The target was an OsmC family protein from Gammaproteobacteria.

Target sequence: MVFETNVGEHKILNDVPPTPDWGGKGRHPTPPDYFVASLSSCIAAFVVQYCNQVGIDSSDMTVEISYEKATNPAHLRDLAVSINLPNAEIGARAEAIKRVSGKCTVHETICKMNTLPINVYDKSAVREKHDADLRSSAS

Starting minibinder sequence: GPSLLAEYGGDLTPEEIRELVKLAARAARRRVRRALRESGDDDDDEAEEAAVADVDVYMFMLNQAAQQAREQGDREGLREFLRAVDEIINQ

Computed backbone of the complex, before any changes:
């Protein structure tokens, strides 16, 4: 099952996991793939920006994230980040790179999250809103 | 010298913010390296790494905060940025 997700003006495609329960076919990344990809992209953007600020060559930089898939319930654990700067000598800046990486928006969001409210609305809730609007207009 | 707040009036382009941060970072790194030399710790690679990280992370976050203040029209945030940079460069 492929989903289309709107991200502002952009569209991305998702497939469900390629497992018997879900029946995905590997046509597009899964939701967990996009979760990990967003973290790697966020880290990369911050590291490149820092490198530009201090004059470090970030060409051919890679950000790799390893993780374990856990069960009961299904989730990702033991995420680890490797930042590779193959064209640079970073000298005394390794600690700064690590700390800047930890300031990225996705990393901060993960570390600061406490609750995730979920609301569900059906056709009855839409009908109730419509009826309330009509009563306000009639007064 | 004249204050940065007086020069810019709290109105900055993204490029002006980046250039001020570069100047402040150079001044801050120079002071830190001078302090390490005067204490006799200039041969300690771990001390230098920690001190450089403190400056660089602070300056990186200062740039991020100023760019966000500019995008949001937060004039007081930009004035705070200018005061912080002025202190580092000129005081």
């Amino acid at each position: 099952m492929v989903f289309e997700t709107n991200v502002g003006e952009h569209k991305i495609l998702n497939d469900v996991p390629p497992t018997p329960d879900w029946g995905g076919k590997g046509r597009h990344p899964t939701p967990p793939d996009y979760f990990v990809a967003s973290l790697s992209s966020c880290i990369a953007a911050f590291v490149v920006q820092y490198c530009n600020q201090v004059g470090i060559d970030s060409s051919d930089m890679t950000v790799e994230i390893s993780y374990e898939k856990a069960t009961n319930p299904a989730h990702l654990r033991d995420l680890a980040v490797s930042i590779n700067l193959p064209n640079a000598e970073i000298g005394a800046r390794a600690e700064a790179i690590k700390r800047v990486s930890g300031k990225c928006t996705v990393h901060e969001t993960i570390c600061k999250m406490n609750t995730l409210p979920i609301n569900v609305y059906d056709k009855s809730a839409v009908r109730e809103k419509h009826d309330a609007d009509l009563r306000s207009s009639a007064s | 010298g004249p204050s940065l707040l007086a020069e810019y009036g709290g109105d900055l382009t993204p490029e002006e913010i980046r250039e001020l941060v570069k100047l402040a970072a150079r001044a801050a790194r120079r002071r830190v390296r001078r302090a390490l030399r005067e204490s006799g710790d200039d041969d300690d690679d771990e001390a230098e790494e920690a001190a450089v990280a403190d400056v660089d992370v602070y300056m990186f976050m200062l740039n991020q905060a100023a760019q966000q203040a500019r995008e949001q029209g937060d004039r007081e945030g930009l004035r705070e940025f200018l005061r912080a940079v002025d202190e580092i460069i000129n005081q």

All structures and effects described here were computed, not measured experimentally.

## Variant 1

Ala53→Met changed a residue in binder helix 3 that lay against target Glu95 and Ala96. The mutation was predicted to destabilize the complex and was dropped. No reliable binding mode emerged, possibly because methionine was too long to fit against the target helix.

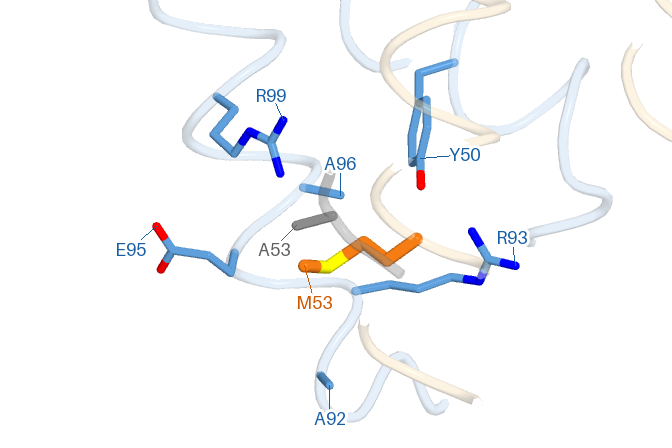
Ala53→Met is shown near target Glu95, Ala96 and Arg99, with the old side chain gray, the new one orange and target residues blue. Dashes in these pictures mark polar contacts in a single prediction; only those that persist from model to model count as bonds in the text.

## Variant 2

Arg29→Glu reversed a charge in binder helix 2 that sat near the similarly charged target Arg93. Predicted affinity rose sharply, and this became the working design. Glu29 formed a salt bridge with that arginine, probably turning repulsion into attraction, and binder Asp56 gained a backbone hydrogen bond to target Gln53.

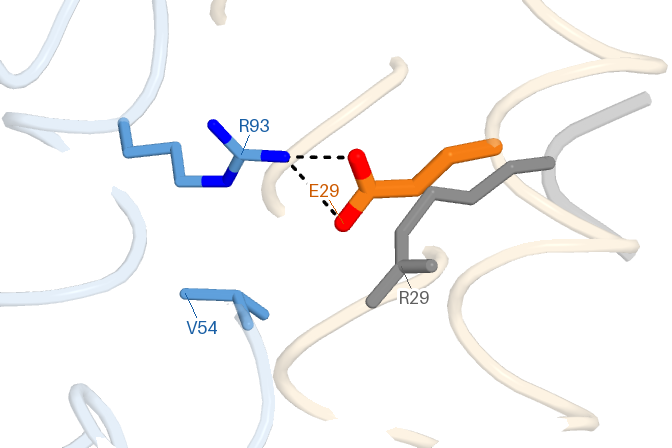
Arg29→Glu is shown with target Val54 and Arg93.

## Variant 3

In Leu20→Val + Asn63→Arg + Gln68→Glu, only Asn63 had touched the target, grazing its Gln49. Predicted affinity fell steeply, so the set was discarded. Arg63 hydrogen-bonded to target Gln53, but the salt bridge from binder Glu29 disappeared, a plausible cost that could not be assigned to any one mutation.

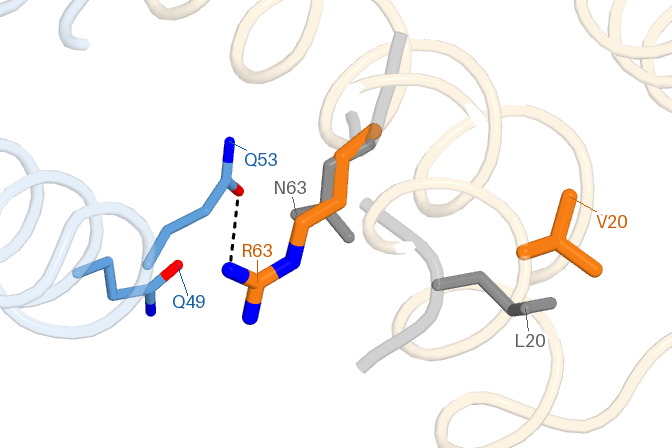
Asn63→Arg and Leu20→Val are shown with target Gln49 and Gln53.

## Variant 4

Lys22→Arg + Glu29→Arg + Glu87→Arg altered a lysine resting on target Gln53, the partner of target Arg93, and a position outside the interface. The combination was predicted to destabilize the complex and was not kept. Arg22 made no steady contact, and Arg29 again faced a positive charge, which probably contributed.

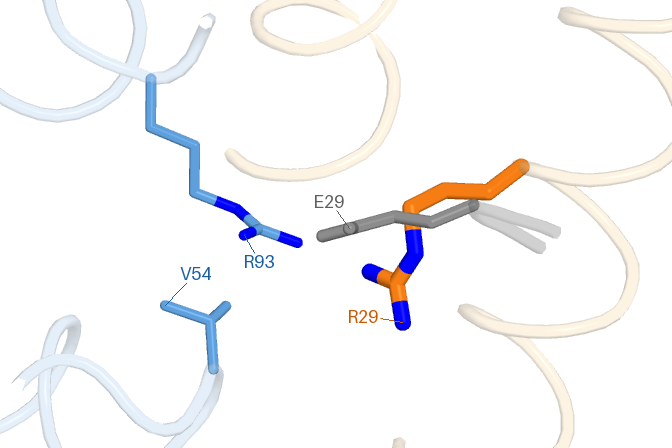
Glu29→Arg is shown with target Val54 and Arg93.

## Variant 5

Of the residues replaced in Ala28→Gly + Asp41→Leu + Glu49→Gln, only Glu49 met the target, contacting Ala92 and Glu95 and hydrogen-bonding to the latter's backbone. Predicted affinity rose, and all three mutations entered the working design. Binder Gln49 retained only the Ala92 contact, while binder Ala53 gained one with target Arg99. Removing a negative charge beside target Glu95 may have helped, although that change was not isolated.

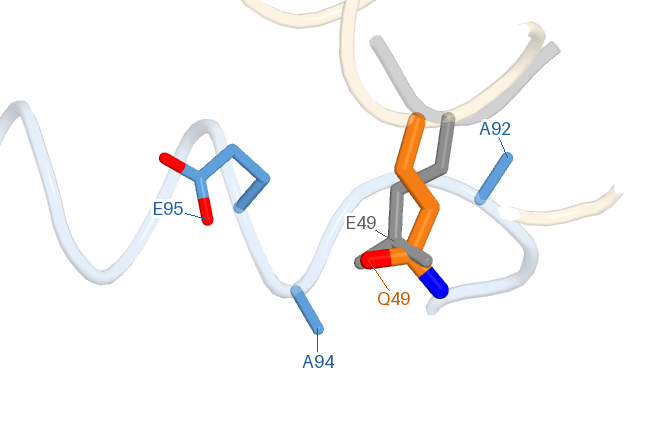
Glu49→Gln is shown with target Ala92, Ala94 and Glu95.

## Variant 6

Arg33→Tyr removed another positive charge in binder helix 2 near target Arg93. Predicted affinity fell, leaving the working design unchanged. Tyr33 only brushed target Ala92, and the contacts did not explain the decline.

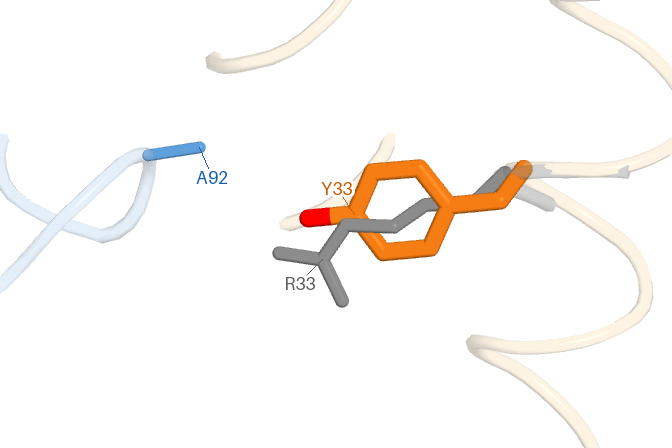
Arg33→Tyr is shown with target Ala92.

## Variant 7

Ala25→Met + Arg33→Tyr + Ser39→Ala replaced an alanine grazing target Gln53, the arginine near target Arg93, and a serine with no lasting contact. Predicted affinity stayed about level, and the set was not adopted. Met25 packed against target Tyr50 and Gln53, perhaps offsetting the cost of Tyr33, while binder Val21, Asp56 and Phe60 lost interactions with target Gln53.

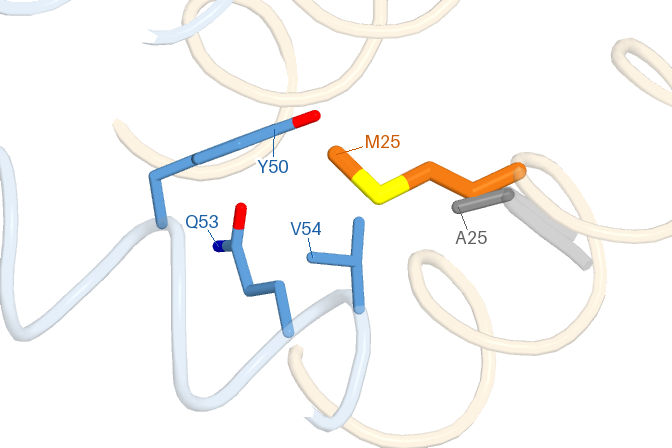
Ala25→Met is shown with target Tyr50, Gln53 and Val54.

## Variant 8

Glu29→Arg + Phe60→Met + Gln64→Phe changed the partner of target Arg93, a ring nestled among target Phe46, Gln49, Tyr50 and Val100, and a glutamine at that patch's edge. These mutations were predicted to destabilize the complex severely and were rejected. No dependable pose was found. Losing both the salt bridge and the aromatic packing was a likely cause.

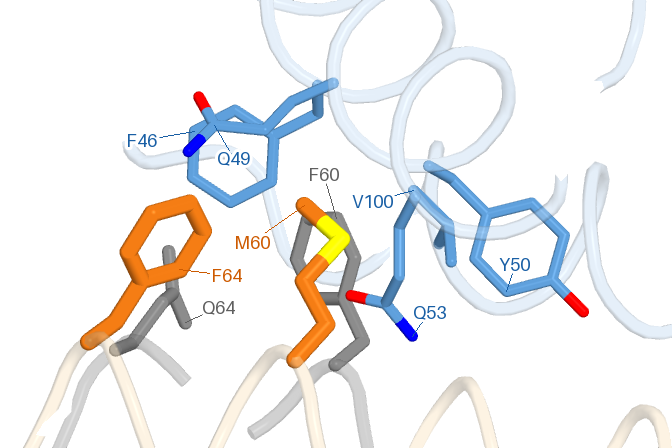
Phe60→Met and Gln64→Phe are shown with target Phe46, Gln49, Tyr50, Gln53 and Val100.

## Variant 9

Val21→Ala + Glu29→Asp + Phe60→Met shortened the side chains meeting target Gln53 and Arg93 and removed the same ring. A large fall in predicted affinity ruled the set out. The binder could not be placed with confidence. Aspartate preserved the charge but may have lacked reach, and methionine may have filled the ring's site poorly.

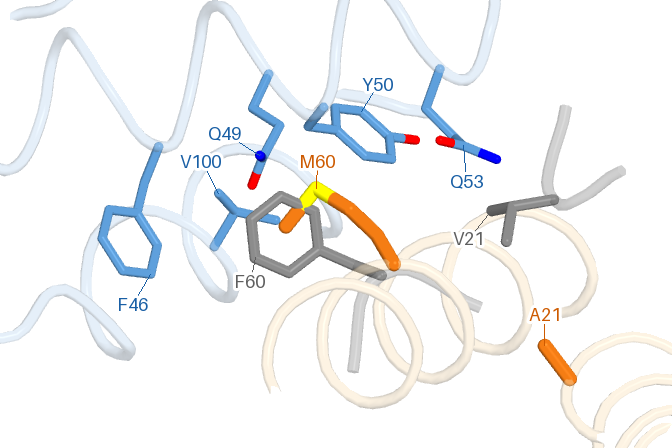
Phe60→Met and Val21→Ala are shown with target Phe46, Gln49, Tyr50, Gln53 and Val100.

## Variant 10

Arg18→Glu + Ala25→Met + Arg33→Tyr changed three residues in binder helix 2: Arg18 had no steady contact, Ala25 grazed target Gln53, and Arg33 lay near target Arg93. The mutations were predicted to stabilize the complex and were carried forward. Glu18 packed against and hydrogen-bonded to target Gln53, while Met25 covered target Tyr50 and Gln53. Binder Val21, Asp56 and Phe60 again lost their Gln53 interactions. Comparison with variant 7 suggested that Glu18 supplied the advantage, although that variant also carried Ala39.

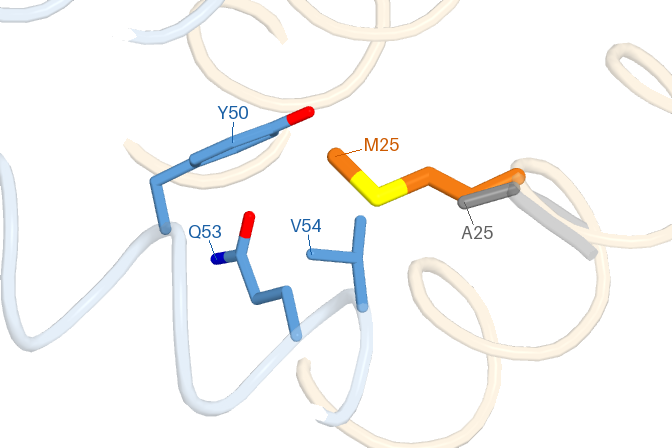
Ala25→Met is shown with target Tyr50, Gln53 and Val54.

## Variant 11

Asp56→Phe replaced a residue in binder helix 3 that packed against and hydrogen-bonded to target Tyr50 and formed a salt bridge with target Arg93. Predicted affinity fell drastically, and Asp56 was retained. No credible pose remained, presumably because the bulky, nonpolar ring could supply neither polar interaction.

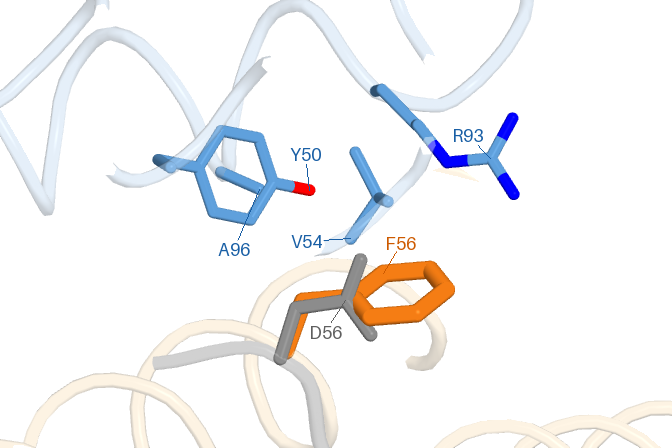
Asp56→Phe is shown with target Tyr50, Val54, Arg93 and Ala96.

## Variant 12

Ser39→Ala altered a position in binder helix 2 without steady target contact. Predicted affinity was essentially unchanged, and the working design stood. Ala39 also stayed clear of the target. Binder Glu18 lost its hydrogen bond to target Gln53, suggesting that this bond alone mattered little.

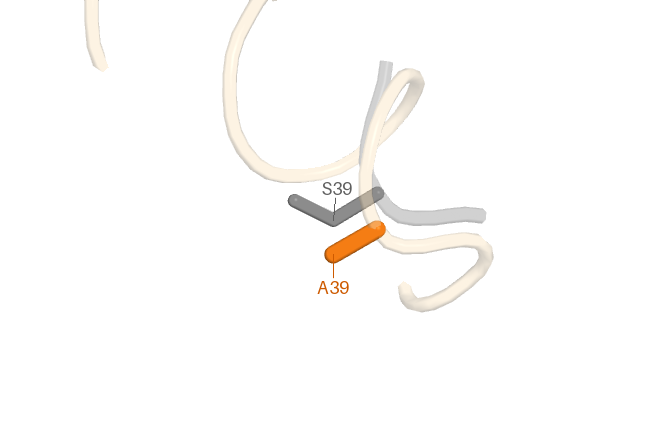
Ser39→Ala is shown, with no target residue close enough to draw.

## Variant 13

Glu18→Gln + Met25→Asn + Glu29→Arg changed the binder's contacts with target Gln53, Tyr50 and Arg93. Marked destabilization of the complex was predicted, and the set was abandoned. Gln18 disengaged, Asn25 exchanged its packing for a hydrogen bond to target Gln53, and Arg29 faced target Arg93. The new bond probably could not compensate for lost packing and renewed repulsion.

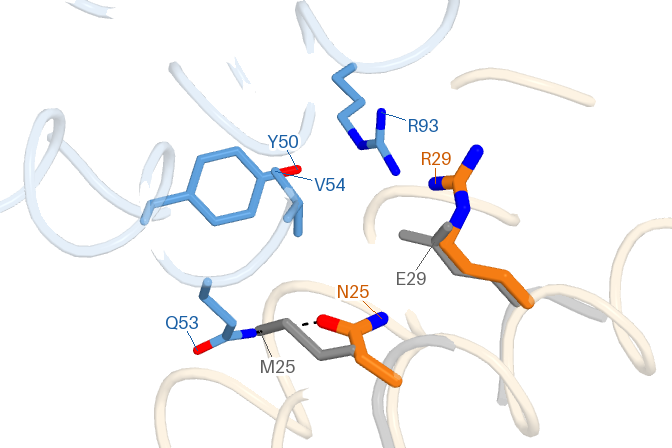
Met25→Asn and Glu29→Arg are shown with target Tyr50, Gln53, Val54 and Arg93.

## Variant 14

Met25→Arg + Glu29→Ile + Asp54→Asn replaced the methionine on target Tyr50 and Gln53 and the acids paired with target Arg93 and Arg99. Predicted affinity fell heavily, and none was kept. The binding mode became uncertain, plausibly because acids were removed and a positive charge added opposite the target's arginines.

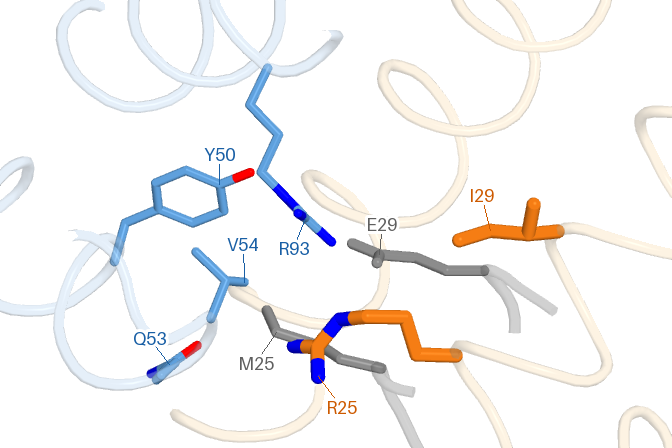
Met25→Arg and Glu29→Ile are shown with target Tyr50, Gln53, Val54 and Arg93.

## Variant 15

Ala53→Thr enlarged the binder residue lying against target Glu95, Ala96 and Arg99. This was predicted to destabilize the complex, so alanine remained. Thr53 kept those contacts and hydrogen-bonded to the backbone of target Ala96, but binder Glu18 left target Gln53 and binder Gln49 shifted from target Ala92 to Glu95. As with methionine, extra bulk may have disturbed a close fit.

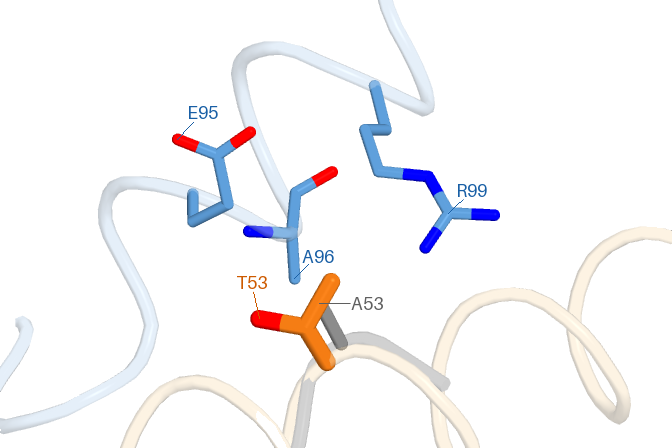
Ala53→Thr is shown with target Glu95, Ala96 and Arg99.

## Variant 16

Glu18→Arg + Gln49→Arg + Val57→His changed binder residues touching target Gln53, Ala92 and Arg99, respectively. Predicted affinity fell sharply, and the set was rejected. No trustworthy pose was obtained. Added positive charge or crowding at target Arg99 could have been responsible.

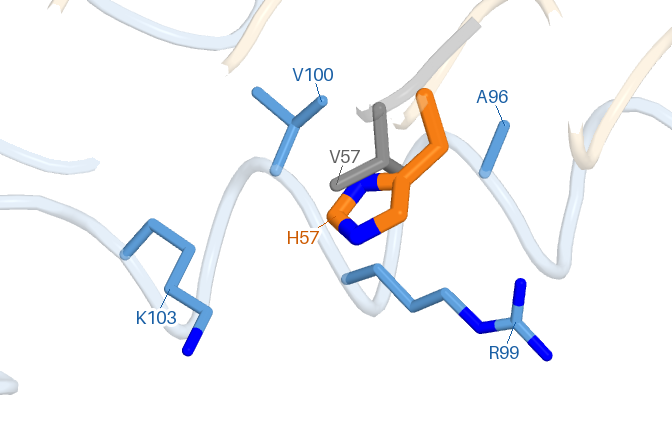
Val57→His is shown with target Ala96, Arg99, Val100 and Lys103.

## Final design and target preferences

Variant 10 was the best overall, with a confidently modelled interface and much higher predicted affinity than the start. It carried Arg18→Glu + Ala25→Met + Ala28→Gly + Arg29→Glu + Arg33→Tyr + Asp41→Leu + Glu49→Gln.

Final sequence: GPSLLAEYGGDLTPEEIEELVKLAMRAGERRVYRALRESGLDDDDEAEQAAVADVDVYMFMLNQAAQQAREQGDREGLREFLRAVDEIINQ

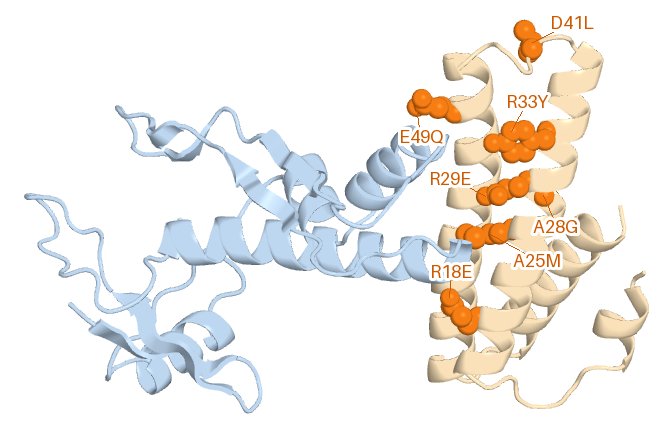
The whole final complex is shown with the target pale blue, the binder pale orange and side chains differing from the start as orange spheres.

The predictions favored acidic binder residues facing the target's arginines. Single mutations supported Glu29 and Asp56 opposite target Arg93, with Asp56 also engaging target Tyr50. They likewise favored a small alanine at binder position 53, against target Glu95, Ala96 and Arg99.

Evidence from combined mutations was less direct. It favored keeping binder Phe60 on the patch around target Phe46, Tyr50 and Val100, and Asp54 and Val57 beside target Arg99. It also supported flexible, nonpolar Met25 over target Tyr50 and Gln53, Glu18 beside target Gln53, and neutral Gln49 near target Ala92.

The predictions argued against arginine at binder position 29, larger side chains at 53, a nonpolar ring at 56, and trading salt bridges or packing for an extra hydrogen bond.